Engineer: A phenylalanine sits on a loop at the binding site of our target, an ankyrin repeat-containing protein from Nostocales. The binder is a nanobody, numbered sequentially rather than by an antibody scheme.

Target: MRENQNREQELYDAVVKLDVDAVKELTSDTFNLKHWSFKEWHELLCDSLNPLEKAIQMGNLNIVEILLQTPVGYQNSKKEFILDGIVFASFCGNKKILEALMNYFEGKIDNTYNIIESSLYSASEGGNVEIAKIFIEMKAQLNSFGESGKPLMIAAEKGHIDVVRLLVESGANVDKIEPRYDLDDSAVRLAVINEHWDIVEYLISFIKNSTDKRYAKRNLARIKDKLP

Starting nanobody: QVQLVESGGGLAKPGGSLRLSCVATGTISGKGDMGWYRQAPGKDRELVAEITVDRDINYADSVKGRFTISRDDAKNAVYLQMSDLKSEDTAVYYCNIRFQWYLVRGRLIEEYWGQGTRVTVSS

Predicted starting complex, target first:
């Protein structure tokens, strides 16, 4: 375990330095890349990345492709490693890398692990409207339960009006209330809380829930003299 | 929202058979691992059988060779064929589905449970 952590850190450092020869050498034998599970992520800070995630964040397609070709499986299956990469690339907004990862599946992603919905959620969180369109065209469920099924709420929370417009135009339910977070959480309430007034203004005409509509109008009226 | 509906429970004699069914309804966008658990009076809930999305099967030792789990992904259903029933099989049987979600911060497991169906094995 300690020896594997040292090798992962060396690979991470090589990726950061764009040291292609070191990346090739470090991945040339039976080397297991450590995946951050949801449990381990709770114990680590949110900004910890594995070497593939770092290569994706940096936008280096060559290093990503080398990591995809490593002869050794990861702690999870190689399929699951690539699925993690697709979700992260969708968040980062790197369409070229996303396409490279999806080409591993010859353009036919099996939705066994809700990857289409997870990727739409991540694109919505990152504000990546072109990538969000890809997954909507792949028939992502827009109003599914769970974190990955609420792209409108996360886009509204993060202030991504172009994604909000796309989702509403594609049939996302503006009036959806999510009880897992709070009895009153909705896209417009998250937009108000995070002061995304362009999104609040956009959503008002689509809201049918009278309580949410009144809440949105009241908050807009309160701050209108302060808007540019 | 996902709702699990179990059926097929009831009374059986020792050596008899029952077939439990569980159908998932609601908006389901992917596949999950499916399983059956049971809870006898005064005992903890225990795994009976599980079938993964890759169709790997795991049985509790107490039911191996007597119970068979299967799934029908087109119907979002899981089944438990119980044969050679014994009095110790008396319990409330619960259907379970676990979905894995890929998130930027890692993975999330979401579990859904049925209301349970009672199986009573008595002479």
């Amino acid at each position: 375990m300690r020896e594997n952590q040292n090798r992962e850190q060396e690979l991470y450092d090589a990726v950061v330095k764009l040291d292609v020869d070191a990346v090739k050498e470090l991945t040339s034998d039976t080397f297991n890349l450590k995946h951050w599970s949801f449990k381990e992520w709770h114990e680590l800070l949110c900004d910890s990345l594995n070497p593939l995630e770092k290569a994706i964040q940096m936008g280096n397609l060559n290093i990503v492709e080398i990591l995809l070709q490593t002869p050794v499986g990861y702690q999870n299956s190689k399929k699951e490693f690539i699925l993690d990469g697709i979700v992260f690339a969708s968040f980062c907004g790197n369409k070229k890398i996303l396409e490279a990862l999806m080409n591993y599946f010859e353009g036919k992603i099996d939705n066994t692990y809700n990857i289409i919905e997870s990727s739409l959620y991540s694109a919505s969180e990152g504000g990546n409207v072109e990538i969000a369109k890809i997954f909507i065209e792949m028939k992502a469920q827009l109003n599914s339960f769970g974190e990955s099924g609420k792209p409108l709420m996360i886009a509204a929370e993060k202030g991504h009006i172009d994604v909000v417009r796309l989702l509403v135009e594609s049939g996302a339910n503006v009036d959806k209330i999510e009880p897992r977070y709070d009895l009153d959480d909705s896209a417009v309430r998250l937009a108000v809380i995070n002061e995304h007034w362009d999104i609040v203004e956009y959503l008002i005409s689509f809201i049918k829930n009278s309580t949410d509509k009144r809440y949105a109008k009241r908050n807009l009226a309160r701050i209108k003299d302060k808007l540019p | 929202q996902v709702q699990l509906v179990e059926s097929g429970g009831g009374l059986a004699k020792p050596g008899g058979s029952l077939r439990l069914s569980c159908v998932a309804t609601g908006t389901i966008s992917g596949k999950g691992d499916m399983g059956w658990y049971r809870q006898a009076p005064g005992k903890d809930r225990e795994l009976v059988a599980e079938i993964t999305v890759d169709r790997d099967i795991n049985y509790a030792d107490s039911v191996k060779g007597r119970f068979t789990i299967s799934r029908d992904d087109a119907k979002n259903a899981v089944y438990l064929q119980m044969s050679d029933l014994k009095s110790e099989d008396t319990a409330v049987y619960y259907c379970n589905i676990r979905f894995q979600w890929y998130l930027v911060r890692g993975r999330l497991i979401e579990e859904y449970w049925g209301q349970g169906t009672r199986v009573t094995v008595s002479s």

How do they meet?

Analyst: The structures and binding outcomes here are model predictions, so experiments might show something different. That phenylalanine is target F145, which meets binder V2 and W101. CDR1 lies along target N114, E117, Q141 and S144. In CDR3, Y102 and V104 rest on a largely nonpolar surface including target L83, F88, F91 and Y113, while R107 forms salt bridges with target E80 and D84.

Engineer: Characterise the binding outcome of the nanobody mutations Y102F/R105L/L108V/Y112F.

Analyst: Predicted binding is impaired, so the starting design remains the current lead. Y102 loses its hydroxyl near target D84, R105 loses its charge beside target W41, and L108 shortens beside target E147. Binder Y112 only grazes target F145 to begin with. The mutant cannot be placed reliably, and no single mutation can be blamed.

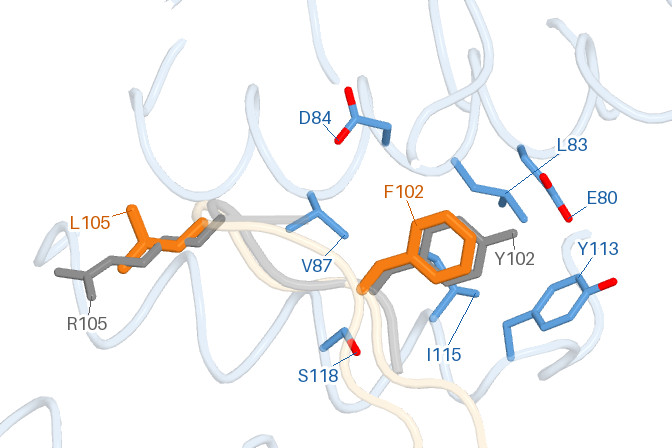
Y102F and R105L are shown with old side chains in gray, new ones in orange, and target residues including L83, D84 and Y113 in blue. Throughout, dashed lines are the polar contacts of just the one model drawn; the description keeps to bonds found in a majority of the models.

Engineer: Is W101Y/V104P neutral as far as binding goes?

Analyst: No, it is predicted to be detrimental and is dropped. W101 lies against target N114, F145 and S148, and V104 against target F88 and F91. The new contacts are uncertain. A smaller ring may cover less surface, or proline may constrain CDR3 awkwardly.

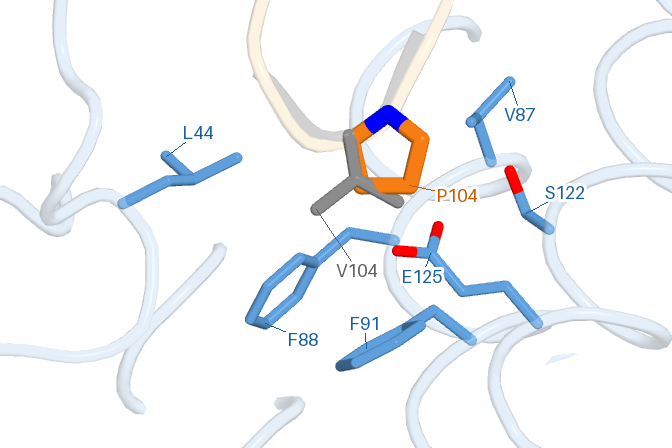
V104P is shown with target V87, F88 and F91.

Engineer: Does G30L/R105H reduce affinity for the target?

Analyst: No, predicted affinity increases, and this becomes the current lead. G30 offers only a backbone hydrogen bond to target N114, whereas leucine packs against N114, E117 and F145. H105 leaves target W41 and just brushes F38. The added CDR1 packing may outweigh the losses, which include binder Q100's backbone bond to target N114, though neither mutation is tested alone.

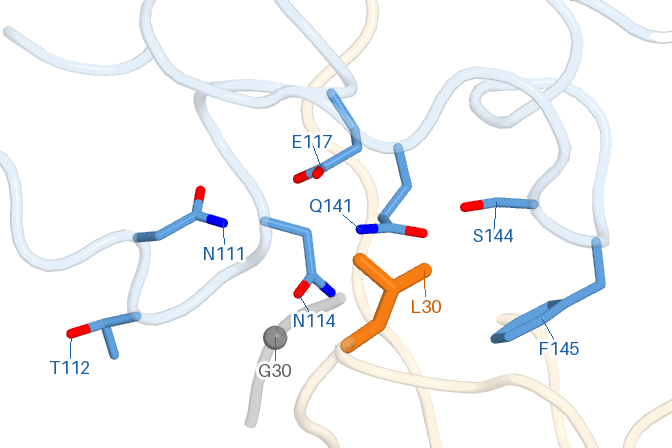
G30L is shown with target N114, E117 and F145.

Engineer: Does the L30Y/K31T mutant hold onto the target as well as the current lead?

Analyst: No, it is predicted to hold on far less well and is discarded. No dependable pose emerges. Tyrosine may be too bulky for leucine's space, or threonine may disturb the backbone hydrogen bond from binder K31 to target N114.

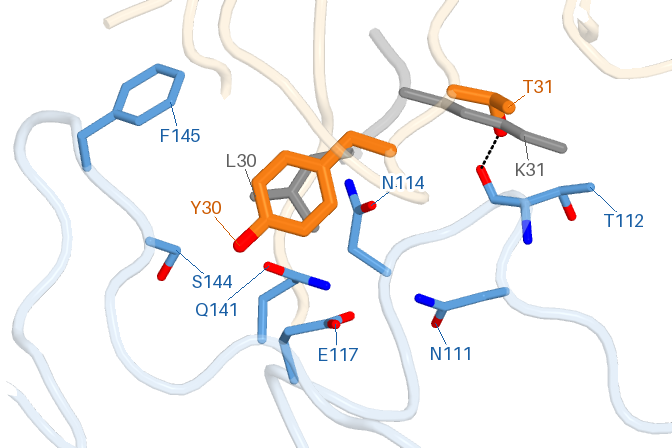
L30Y and K31T are shown with target N111, N114 and E117.

Engineer: What does Y102H do to affinity?

Analyst: It lowers predicted affinity sharply, so tyrosine stays. Y102 contacts target L83, D84, V87, Y113 and I115, with a backbone hydrogen bond to S118. The mutant's placement is uncertain, but a smaller, more polar ring plausibly suits this mostly hydrophobic patch poorly.

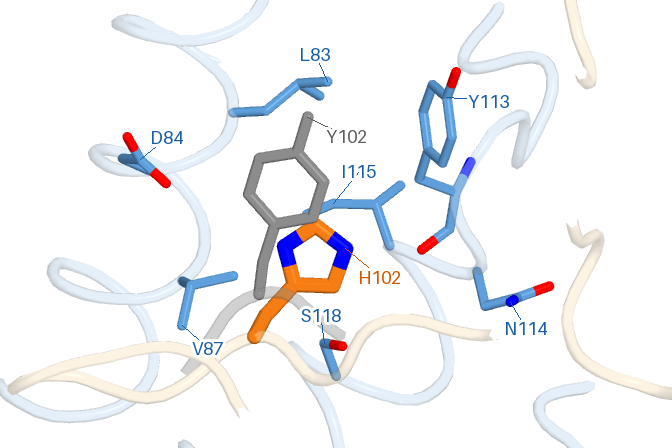
Y102H is laid onto the earlier design's pose beside target L83, V87 and Y113.

Engineer: With K31Y/Q100K/W101F/Y102I, is binding tightened or loosened?

Analyst: Tightened, according to the prediction, and all four carry forward in a shifted pose. Y31 adds packing against target N111, and K100 regains the backbone bond to target N114. Position 101 moves from target S148 to N114 and F145. I102 keeps target L83, V87, Y113 and the S118 bond, giving up D84 and I115. An aliphatic side chain seems compatible with that patch, but the credit belongs to the set.

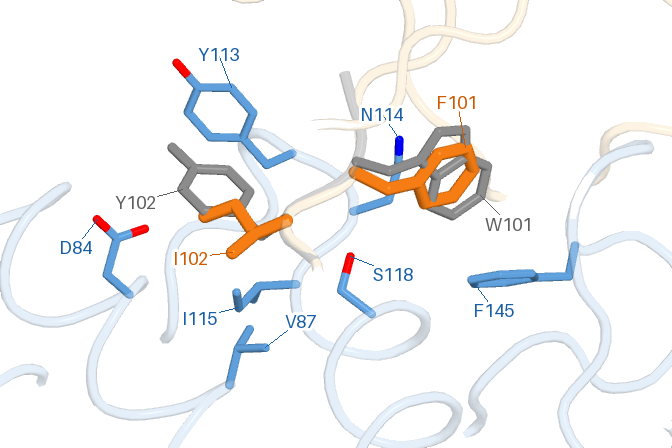
Y102I and W101F are shown with target V87, Y113, N114 and F145.

Engineer: How would you characterise binding with L108K?

Analyst: Essentially unchanged in the model, so the current lead keeps leucine. L108 skims target S148, and lysine only skims target W41 and E147, forming no salt bridge. Elsewhere, binder V2 and F99 gain contact with target F145 while binder F101 loses it, so the changes may cancel.

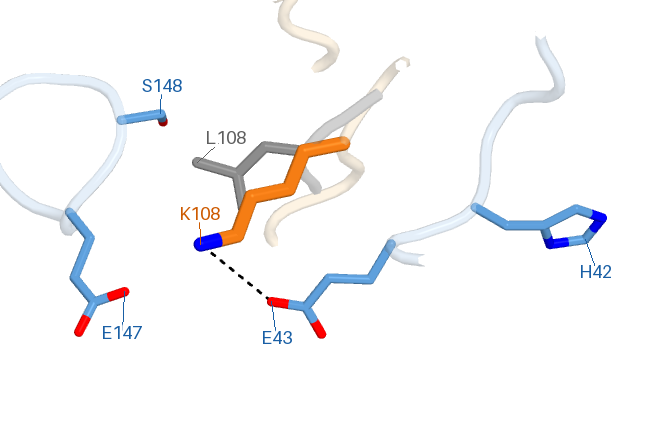
L108K is shown with target E147 and S148.

Engineer: Is L30I a neutral change?

Analyst: No, it is predicted to be beneficial and joins the current lead. Both isomers touch target N114, E117 and Q141, so the local contacts do not explain the gain. In CDR2, V53 now meets target N111 and D54 hydrogen-bonds to target T112, while CDR3's H105 loses a bond to target E125. Branching nearer the backbone may subtly reseat the loops.

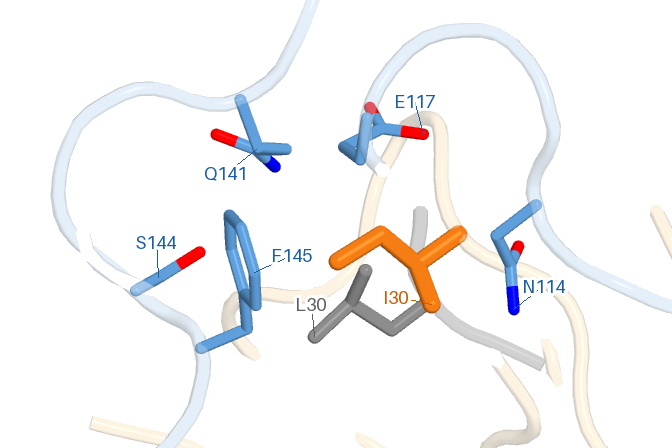
L30I is shown with target N114, E117 and Q141.

Engineer: Does I28Y/D54T/R107K/L108F reduce affinity?

Analyst: Yes, computed affinity falls steeply, and the set is dropped. K107 keeps the salt bridge to target E80 but loses D84 and Y113, perhaps because lysine lacks arginine's broad, flat charged group. T54 gives up a salt bridge to target K79 and the bond to T112. Y28 and F108 make little contact. The lost polar pairings are plausible causes.

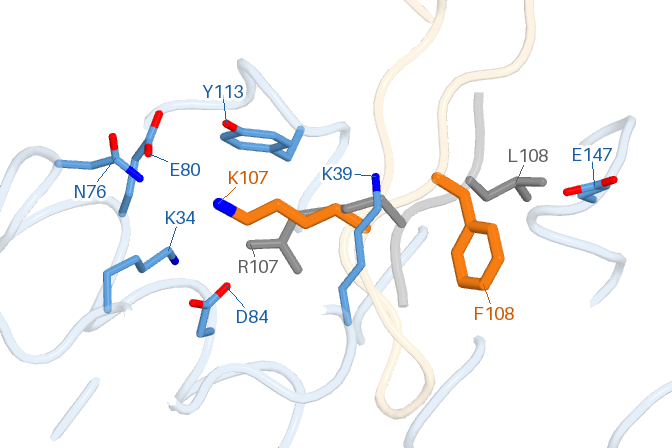
R107K and L108F are shown with target E80, D84, Y113 and E147.

Engineer: Does the K100Q/F101W mutant still hold on as well?

Analyst: No, its modelled hold is far weaker, so K100 and F101 stay. Glutamine still touches target Y113 but loses the backbone bond to N114. Tryptophan keeps target N114 but trades F145 for E117 and S148. These starting residues may fit poorly among their changed neighbours, though their separate effects are unknown.

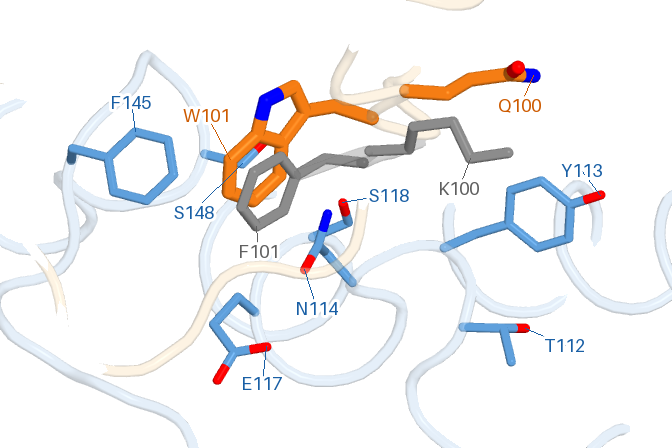
F101W and K100Q are shown with target Y113, N114 and F145.

Engineer: What does R107I/E110R do to affinity?

Analyst: It greatly lowers expected affinity, leaving no trustworthy pose, and is not kept. Isoleucine cannot replace R107's salt bridges to target E80 and D84. Binder E110 lies against target F145 and G146 and hydrogen-bonds to the G146 backbone, an acceptor role that arginine's side chain cannot fill. Either loss could be responsible.

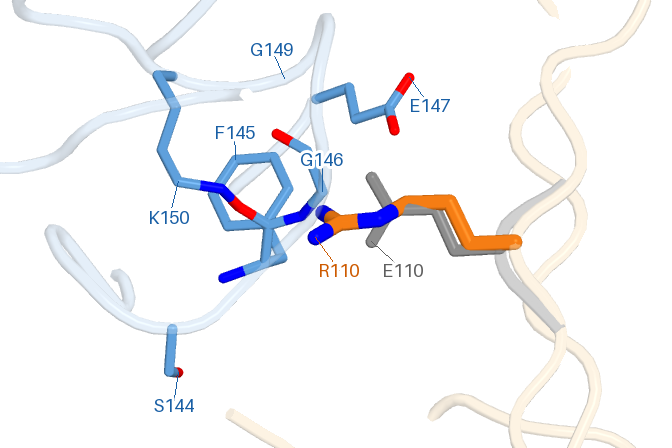
E110R is laid onto the earlier design's pose beside target F145, G146 and E147.

Engineer: Does K100E/H105R tighten or loosen binding?

Analyst: It loosens predicted binding considerably, so the current lead stands. E100 retains lysine's contacts with target Y113 and N114, and position 105 loses only a faint touch on target F38. However, binder R107 loses its bridge to target E80, and some CDR1 and CDR2 packing goes. A negative charge at 100 may be unwelcome near this acidic surface.

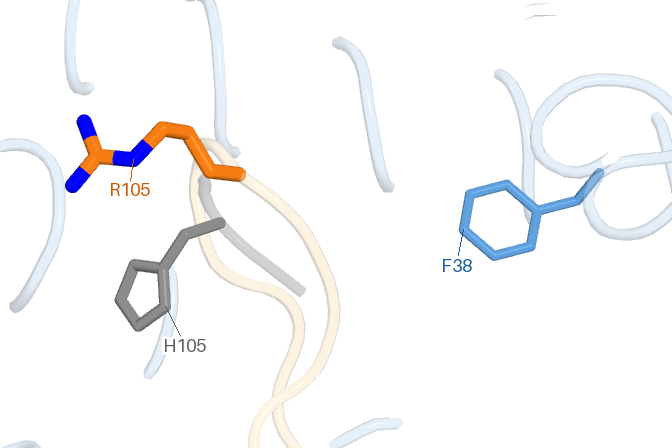
H105R is shown with target F38.

Engineer: Characterise the outcome of I28T/R55G.

Analyst: Predicted binding improves, and both mutations carry forward. I28 hardly reaches target Q141, whereas threonine hydrogen-bonds to it through backbone and side chain. The binder's N-terminus also settles in, with Q1 against target K176 and V2 bonded backbone to backbone with target S144. Position 55 has no stable contact either way. That suggests the hydroxyl helps, although glycine could act through loop shape.

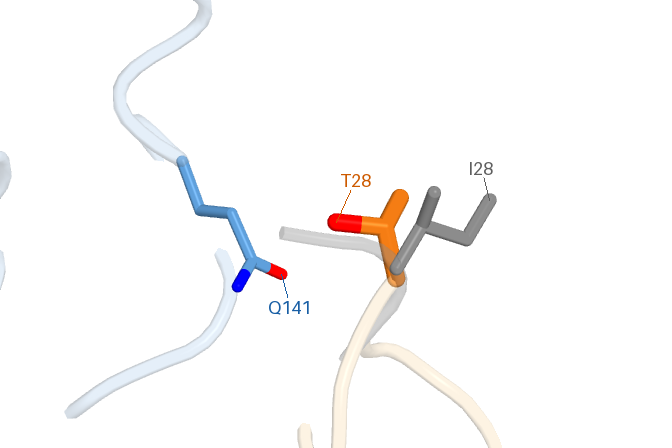
I28T is shown with target Q141.

Engineer: Is Y31T/F101Y/I102Y/H105R neutral for binding?

Analyst: No, it is predicted to be highly detrimental and is set aside. It alters Y31 against target N111, F101 against target N114 and F145, I102 on the hydrophobic patch, and H105, now against target W41. Without a reliable pose, the cause is unclear. Tyrosine at 102 is accommodated in earlier designs, so any harm from it would depend on context.

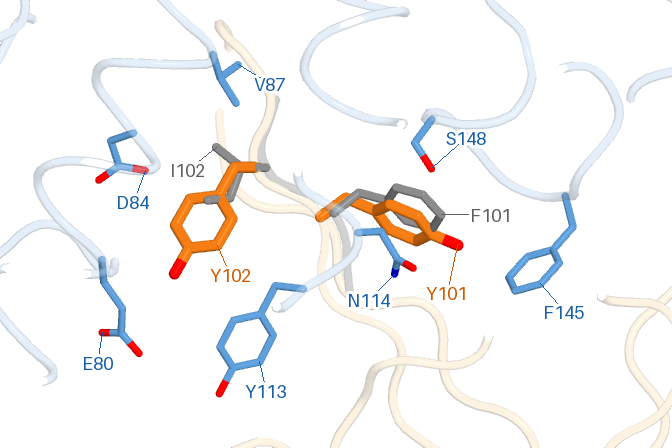
I102Y and F101Y are shown with target V87, Y113, N114 and F145.

Engineer: Does T28V/S29R/Y31H/F101V reduce affinity?

Analyst: Yes, modelled affinity drops greatly, and none is retained. V28 loses the hydrogen bonds to target Q141, and V101 loses the packing on target N114 and F145. The pose shifts, and the binder's N-terminus leaves target S144 and K176. R29 gains a salt bridge to target E117 and H31 a hydrogen bond to target N111, but these apparently cannot compensate.

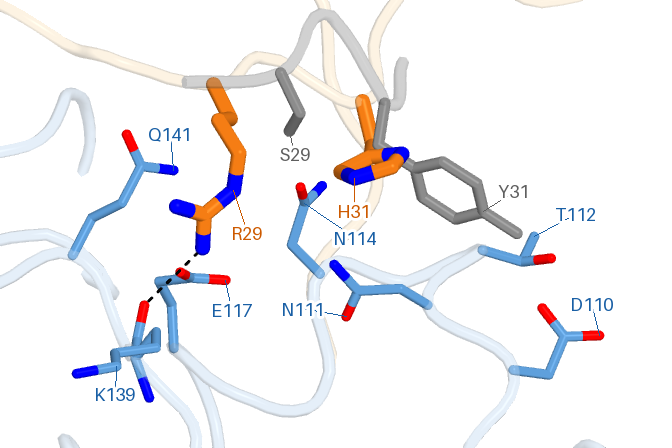
Y31H and S29R are shown with target N111, E117, K139 and Q141.

Engineer: Does the R98K/L103I/H105D/L108S mutant hold on as well as before?

Analyst: Yes, and even better by prediction, making it the current lead. S108 replaces packing against target S148 with a hydrogen bond. Binder Y31 gains target Y113, and binder E110 gains target F145. Meanwhile I103 leaves target Y121, D105 leaves target W41, and position 98 still has no lasting contact. A small hydroxyl may suit the polar loop, though its contribution is not isolated.

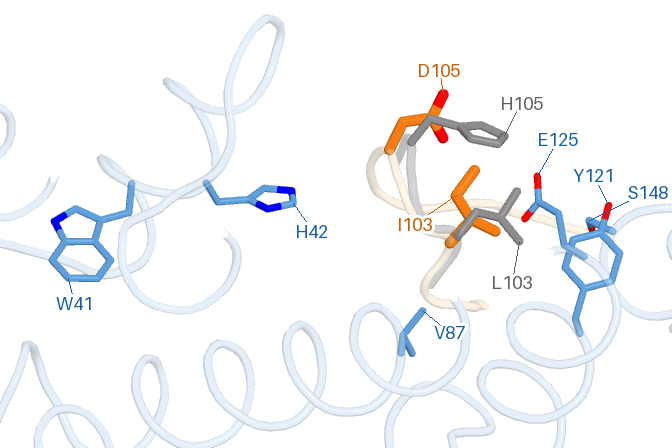
H105D and L103I are shown with target W41, V87 and Y121.

Engineer: Which design is best overall?

Analyst: That one, which is predicted to bind far better than the start, with a confidently modelled interface. It carries I28T/G30I/K31Y/R55G/R98K/Q100K/W101F/Y102I/L103I/R105D/L108S.

Final nanobody: QVQLVESGGGLAKPGGSLRLSCVATGTTSIYGDMGWYRQAPGKDRELVAEITVDGDINYADSVKGRFTISRDDAKNAVYLQMSDLKSEDTAVYYCNIKFKFIIVDGRSIEEYWGQGTRVTVSS

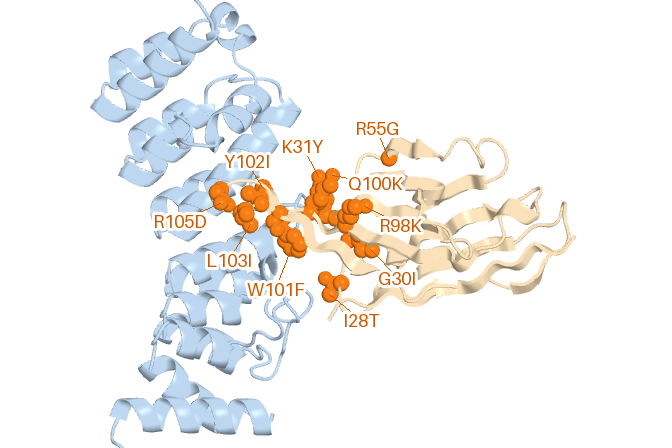
The final complex is shown with the target in pale blue, the binder in pale orange, and side chains that differ from the start as orange spheres.

Engineer: So what does this target want from a binder?

Analyst: The predictions favor nonpolar CDR3 side chains on the helices, with I102 against target L83 and V87 and V104 against target F88 and F91. Beside them, arginine at 107 spans target E80 and D84. Binder Y31 and K100 rest on target Y113 and bond to N114 through their backbones, while the F101 ring meets target F145.

Along the target loop from Q141 to G149, they favor hydrogen-bonding partners, namely binder T28, S108 and E110 and the backbone of V2. Isoleucine is preferred over leucine at binder position 30, although direct contacts do not explain why.

They disfavor histidine at 102 most directly. The other warnings come from combined mutations and are less certain: avoid replacing R107, reversing the charge at 100 or 110, exchanging F101 for a larger or smaller side chain, or placing tyrosine at 30 or proline at 104.